Interviewer: The target is a DksA C4-type domain-containing protein from an unclassified Thalassotalea, and the binder is a nanobody, numbered sequentially rather than by an antibody scheme.

Target: MIDNKDLLEQFRRFIWQNKTANAIELSIETVDWNGSEPRLKYQVVKILPHDANEQQVEAAMQDLCANSNYFATCALCKKPELAGKMYDEYLCQRCAKSQ

Starting nanobody: QVQLVESGGGSVQPGESLRLSCQASGRSISTFIMAWYRQAPGKQRELVARIAPDGKKDYGDSAWGRFTISRDNTRNTVYLQMTSLNVEDTAVYYCNGDRRTADPDAEDEDYWGRGTQVTVSS

How does it sit?

Designer: Binder I33 in CDR1 and R50, A52, K56 and D58 in CDR2 gather around W16, on a target strand. CDR3 stretches from target R13 past L40 to K85, R94 and K97, while framework D61 and W64 meet target K19. All structures and binding effects here are computed estimates, untested by experiment.

Interviewer: In the starting template, D58 lies against target W16, and its CDR2 neighbor Y59 has no lasting contact. What does D58N/Y59P do?

Designer: The mutant ranks far lower, with no reliable binding pose. Removing the charge may hurt, or proline may distort the backbone.

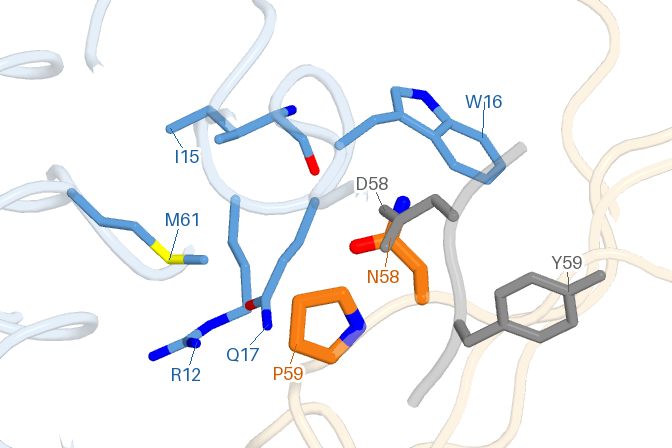
D58N/Y59P near target R12, W16 and Q17, with old side chains gray, new ones orange and target residues blue. Each close-up shows one of several predicted models, with close polar atoms joined by dashes; a bond that most other predictions lack is treated as absent in the text.

Interviewer: What about I33Y/A102V? I33 touches target W16, and A102 in CDR3 touches target V31 and P38.

Designer: Predicted binding is weaker. Y33 adds target L40 and a hydrogen bond to Y42, and V102 adds K85, but binder R100 stops packing on target E29. The added bulk may shift CDR3.

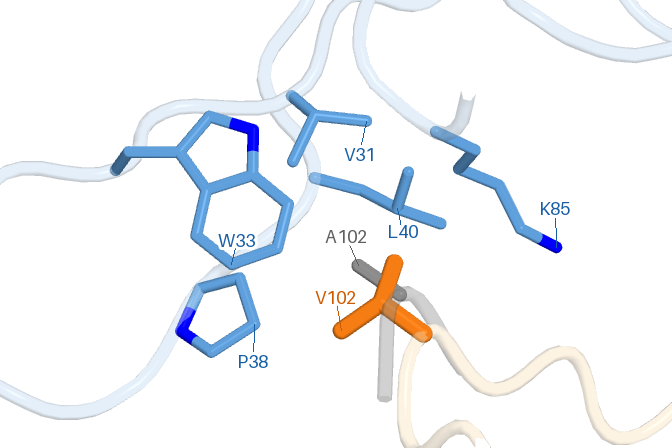
A102V beside target V31, P38 and K85.

Interviewer: K57R/D58N changes CDR2, where K57 grazes target W16 and Q17, and D58 rests on W16.

Designer: By the model, it is much less likely to bind, and no dependable pose emerges. D58N is shared with the earlier mutant that lost its pose, which makes it a suspect, though it never appears alone.

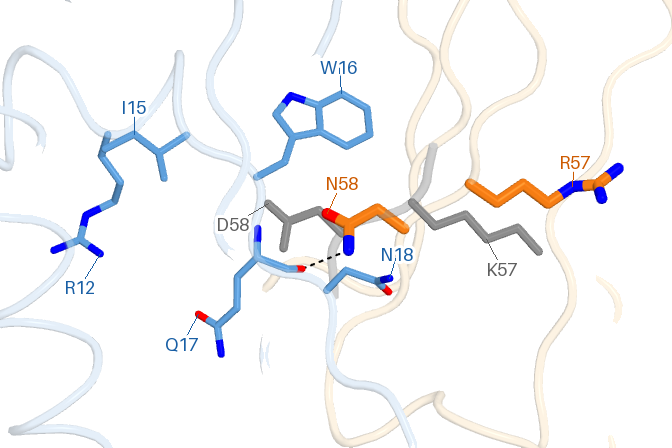
K57R/D58N near target W16 and Q17.

Interviewer: And R50S/K56N/D98E? R50 hydrogen-bonds to the backbone of target R13 and I15. K56 lies on target W16 and Y42 and bonds to S27, while D98 in CDR3 forms a salt bridge with R13.

Designer: The modelled interface deteriorates. E98 keeps the bridge, but S50 retains only W16 packing and N56 hardly reaches the target. The shorter CDR2 side chains probably cannot span the gap.

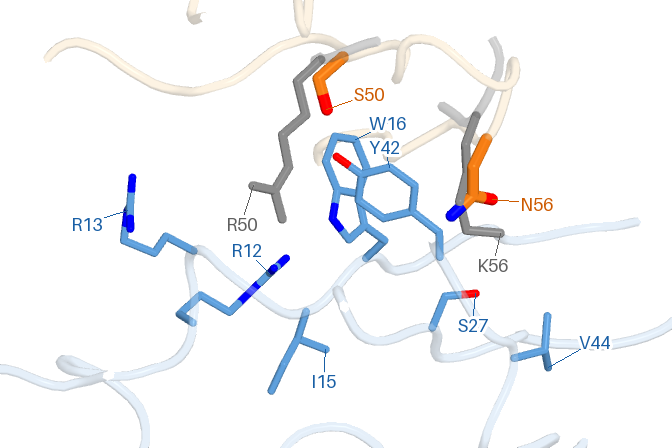
R50S/K56N near target R13, I15, W16, S27 and Y42.

Interviewer: Take R50F/D103E. R50 makes those backbone bonds despite target R12's positive charge nearby, and D103 in CDR3 brushes target P38.

Designer: It ranks much lower and has no trustworthy pose. Phenylalanine cannot replace arginine's hydrogen bonds, a plausible cause, although D103E may contribute.

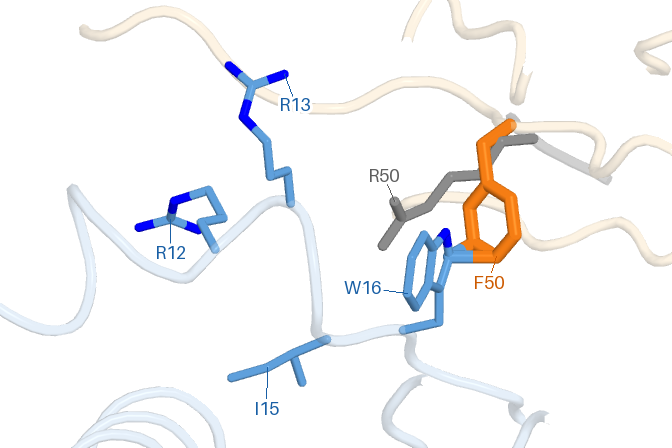
R50F near target R12, R13, I15 and W16.

Interviewer: How does D58T/A102G fare, with D58 on target W16 and A102 on V31 and P38?

Designer: The modelled interaction gets far weaker, leaving the pose uncertain. Threonine removes a charge, while glycine removes a packing methyl group and may loosen CDR3. Either could be responsible.

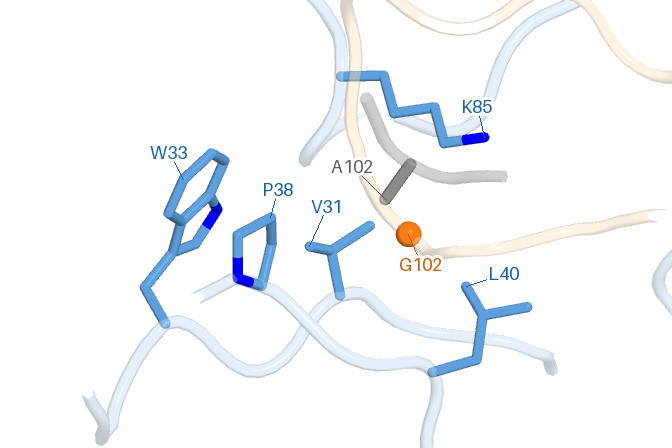
A102G beside target V31 and P38.

Interviewer: Consider K57T/R100Y/D105F. K57 skims target W16 and Q17. In CDR3, R100 touches target L40, pairs with E29 and bonds to the backbone of like-charged R13, while D105 pairs with K97.

Designer: This mutant ranks higher and becomes the template. Y100 packs against target F14, L40, L82 and K85, hydrogen-bonding to E81 and the L82 backbone. F105 lies along helical Q93, R94 and K97, T57 stays marginal, and binder D108 gains a bridge to target K79. Rings covering nonpolar surface, including lysine and arginine stems, may outweigh the lost salt bridges, but no single mutation can take credit.

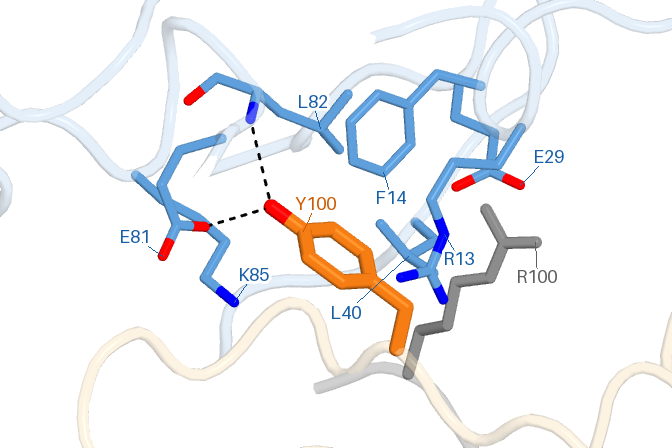
R100Y among target R13, F14, E29, L40, E81, L82 and K85.

Interviewer: Now D58 bridges to target R12, packs on W16 and Q17, and bonds to the Q17 backbone. I51 in CDR2 grazes W16, and D103 grazes P38 and K85. What of I51V/D58S/D103E?

Designer: Predicted binding weakens. V51 and E103 remain peripheral, and S58 keeps W16 and the backbone bond but loses the R12 bridge. A need for negative charge here would fit the asparagine and threonine mutants too.

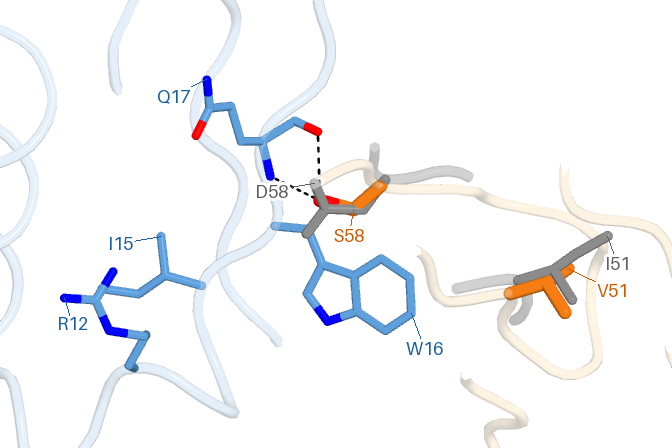
I51V/D58S near target R12, W16 and Q17.

Interviewer: And I51V/D103Y, changing just those two lightly touching residues?

Designer: The model makes it less likely to bind. V51 still skims target W16 and Y103 settles on P38, but binder Y100 loses its bond to L82 and binder P104 leaves K85. CDR3 may sit less snugly.

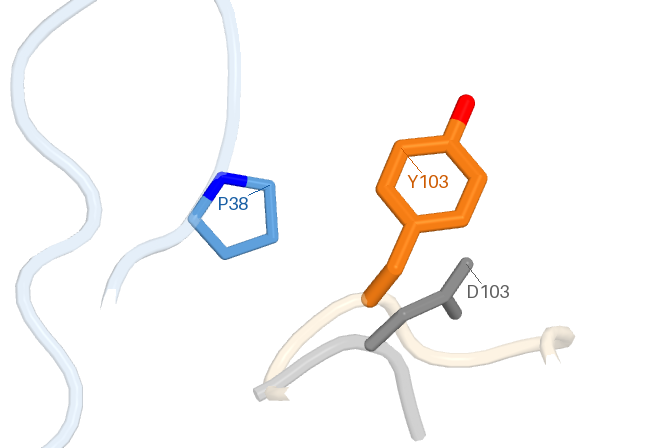
D103Y beside target P38.

Interviewer: What happens with I33V/A102D/F105I? I33 touches target W16, A102 now touches P38, R39 and L40, and F105 covers Q93, R94 and K97.

Designer: The modelled interface deteriorates sharply. V33 keeps W16, but D102 sits near negatively charged target E37 and I105 scarcely reaches the helix. Backbone bonds to target L82 and R94 also disappear. Repulsion and lost packing probably combine.

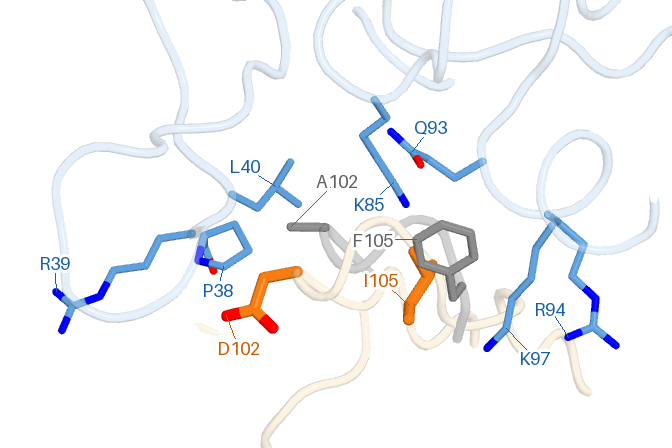
A102D/F105I near target P38, L40, Q93, R94 and K97.

Interviewer: R50G/A102I alters the arginine bonded to target R13 and I15 and the alanine against P38, R39 and L40.

Designer: Its ranking drops a long way, and the model finds no convincing pose. Glycine gives up the side-chain bonds, and isoleucine may crowd a spot that seems sized for alanine.

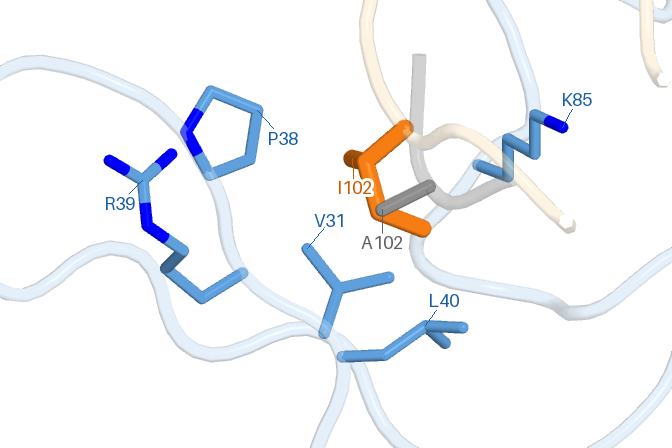
A102I beside target P38, R39 and L40.

Interviewer: In CDR2, D54 barely meets target Y42, while K56 packs on W16 and Y42 and bonds to S27. What does D54N/K56L give?

Designer: Predicted binding is stronger, so this becomes the template. N54 packs on target Y42, and L56 on W16, N18 and Y42. Binder F105 gains a backbone bond to R94, though D58's bond to Q17 and D61's bridge to K19 go. Uncharged side chains may suit this aromatic patch, provided they reach it.

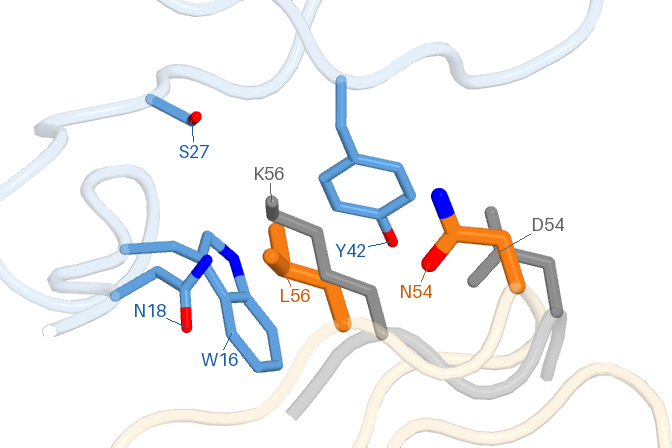
D54N/K56L near target W16, N18 and Y42.

Interviewer: Then L56F/D98M, replacing that leucine and the aspartate paired with target R13?

Designer: The mutant ranks lower. F56 keeps target W16 and Y42, trading N18 for S27, while M98 hardly touches R13. Binder D108 picks up R13 instead, but that may not make up for losing D98's bridge.

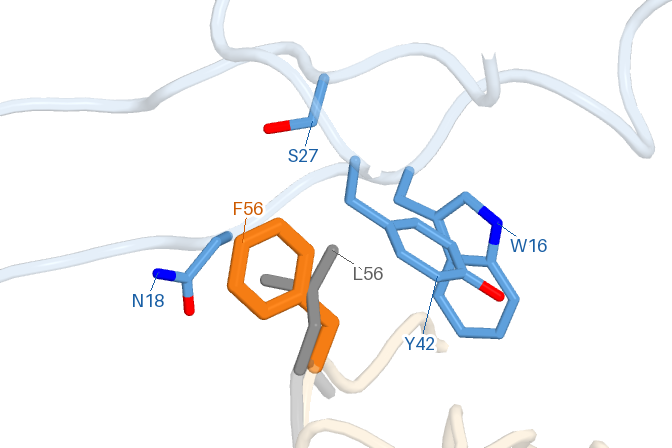
L56F among target W16, N18, S27 and Y42.

Interviewer: How about A52M/D98Y/Y100F? A52 sits on target W16 and Y42, D98 pairs with R13, and Y100 bonds to E81 and L82.

Designer: Predicted binding is far weaker. M52 keeps both aromatics, but binder N54 loses Y42. Y98 only packs on R13, and F100, lacking the hydroxyl, loses its hydrogen bonds and lies on target F14, E29 and L40. New salt bridges form elsewhere in CDR3, yet apparently cannot replace the lost polar anchors.

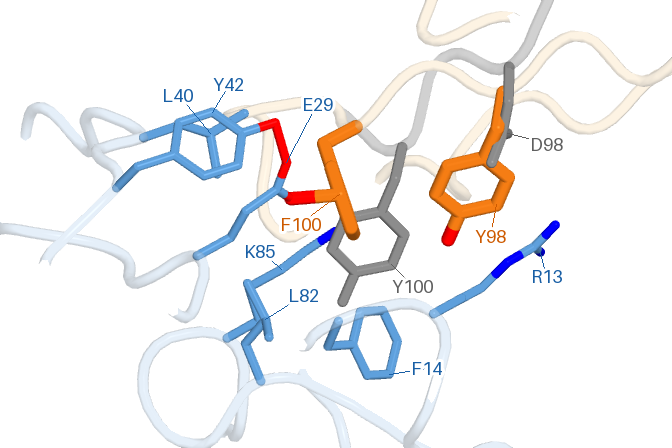
D98Y/Y100F near target R13, F14, E29, L40 and L82.

Interviewer: What about I33T/T101S? I33 rests on target W16, and the backbone of T101 in CDR3 bonds to K85.

Designer: The modelled interface improves, and both mutations enter the template. T33 and S101 keep those same contacts, so the contacts do not explain the gain.

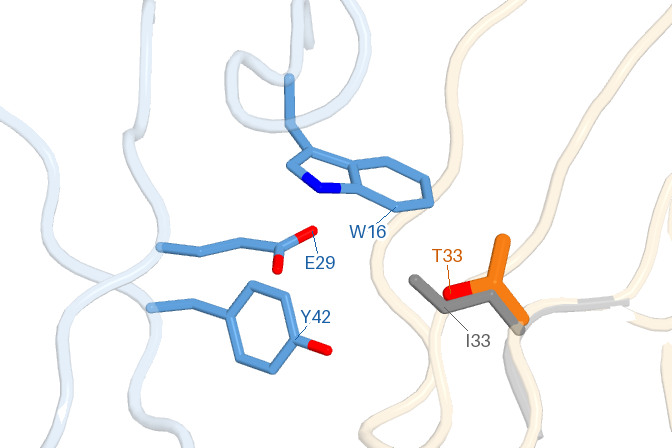
I33T near target W16, E29 and Y42.

Interviewer: And D103Y/D110E in CDR3? D103 brushes target P38 and K85, and D110 has no consistent partner.

Designer: The ranking is essentially unchanged, and the template stays. Y103 packs on target E37 and P38 and bonds to E37, while E110 remains unengaged. Binder D108 gains a bridge to R13, but P104 leaves K85 and A106 loses its R94 bond, so gains and losses may cancel.

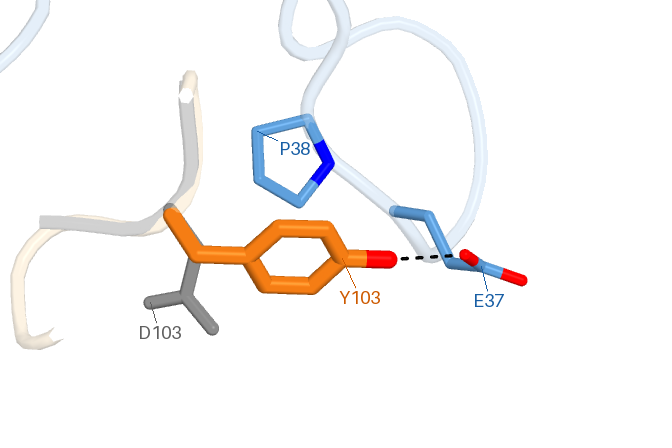
D103Y beside target E37 and P38.

Interviewer: Which design comes out best overall?

Designer: The one carrying I33T/D54N/K56L/K57T/R100Y/T101S/D105F. It ranks far higher than the start, with a confidently predicted interface.

Final nanobody: QVQLVESGGGSVQPGESLRLSCQASGRSISTFTMAWYRQAPGKQRELVARIAPNGLTDYGDSAWGRFTISRDNTRNTVYLQMTSLNVEDTAVYYCNGDRYSADPFAEDEDYWGRGTQVTVSS

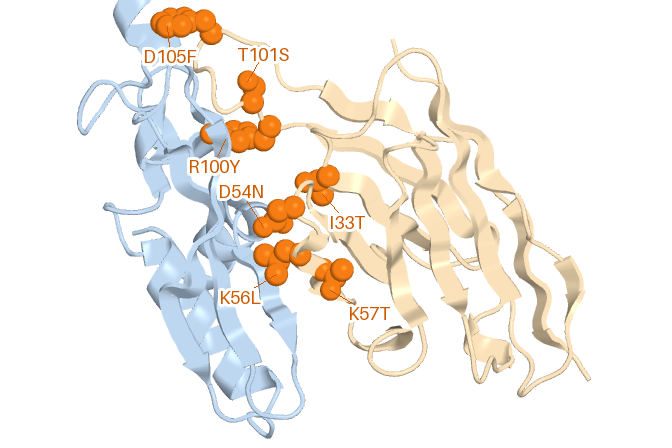
The final complex, with the target pale blue, the binder pale orange and side chains that differ from the start as orange spheres.

Interviewer: What does this target want from a binder?

Designer: Since the mutations come in groups, individual preferences are inferences. Around target W16 and Y42, the predictions favor close, mostly uncharged packing from binder T33, A52, N54 and L56. They keep R50 for bonding to the target backbone, with D58 and D98 facing target R12 and R13. In CDR3, they favor tyrosine at 100, its ring near target F14 and L40 and its hydroxyl available to E81 and L82. They also favor serine at 101, a small alanine at 102, and phenylalanine at 105 along the Q93, R94 and K97 helix.

They argue against replacing R50, neutralizing D58 or D98, removing the Y100 hydroxyl, or putting bulk, negative charge or glycine at 102. Extra contacts at 103 bring no predicted gain in these mutants, which also loosen the rest of CDR3's hold.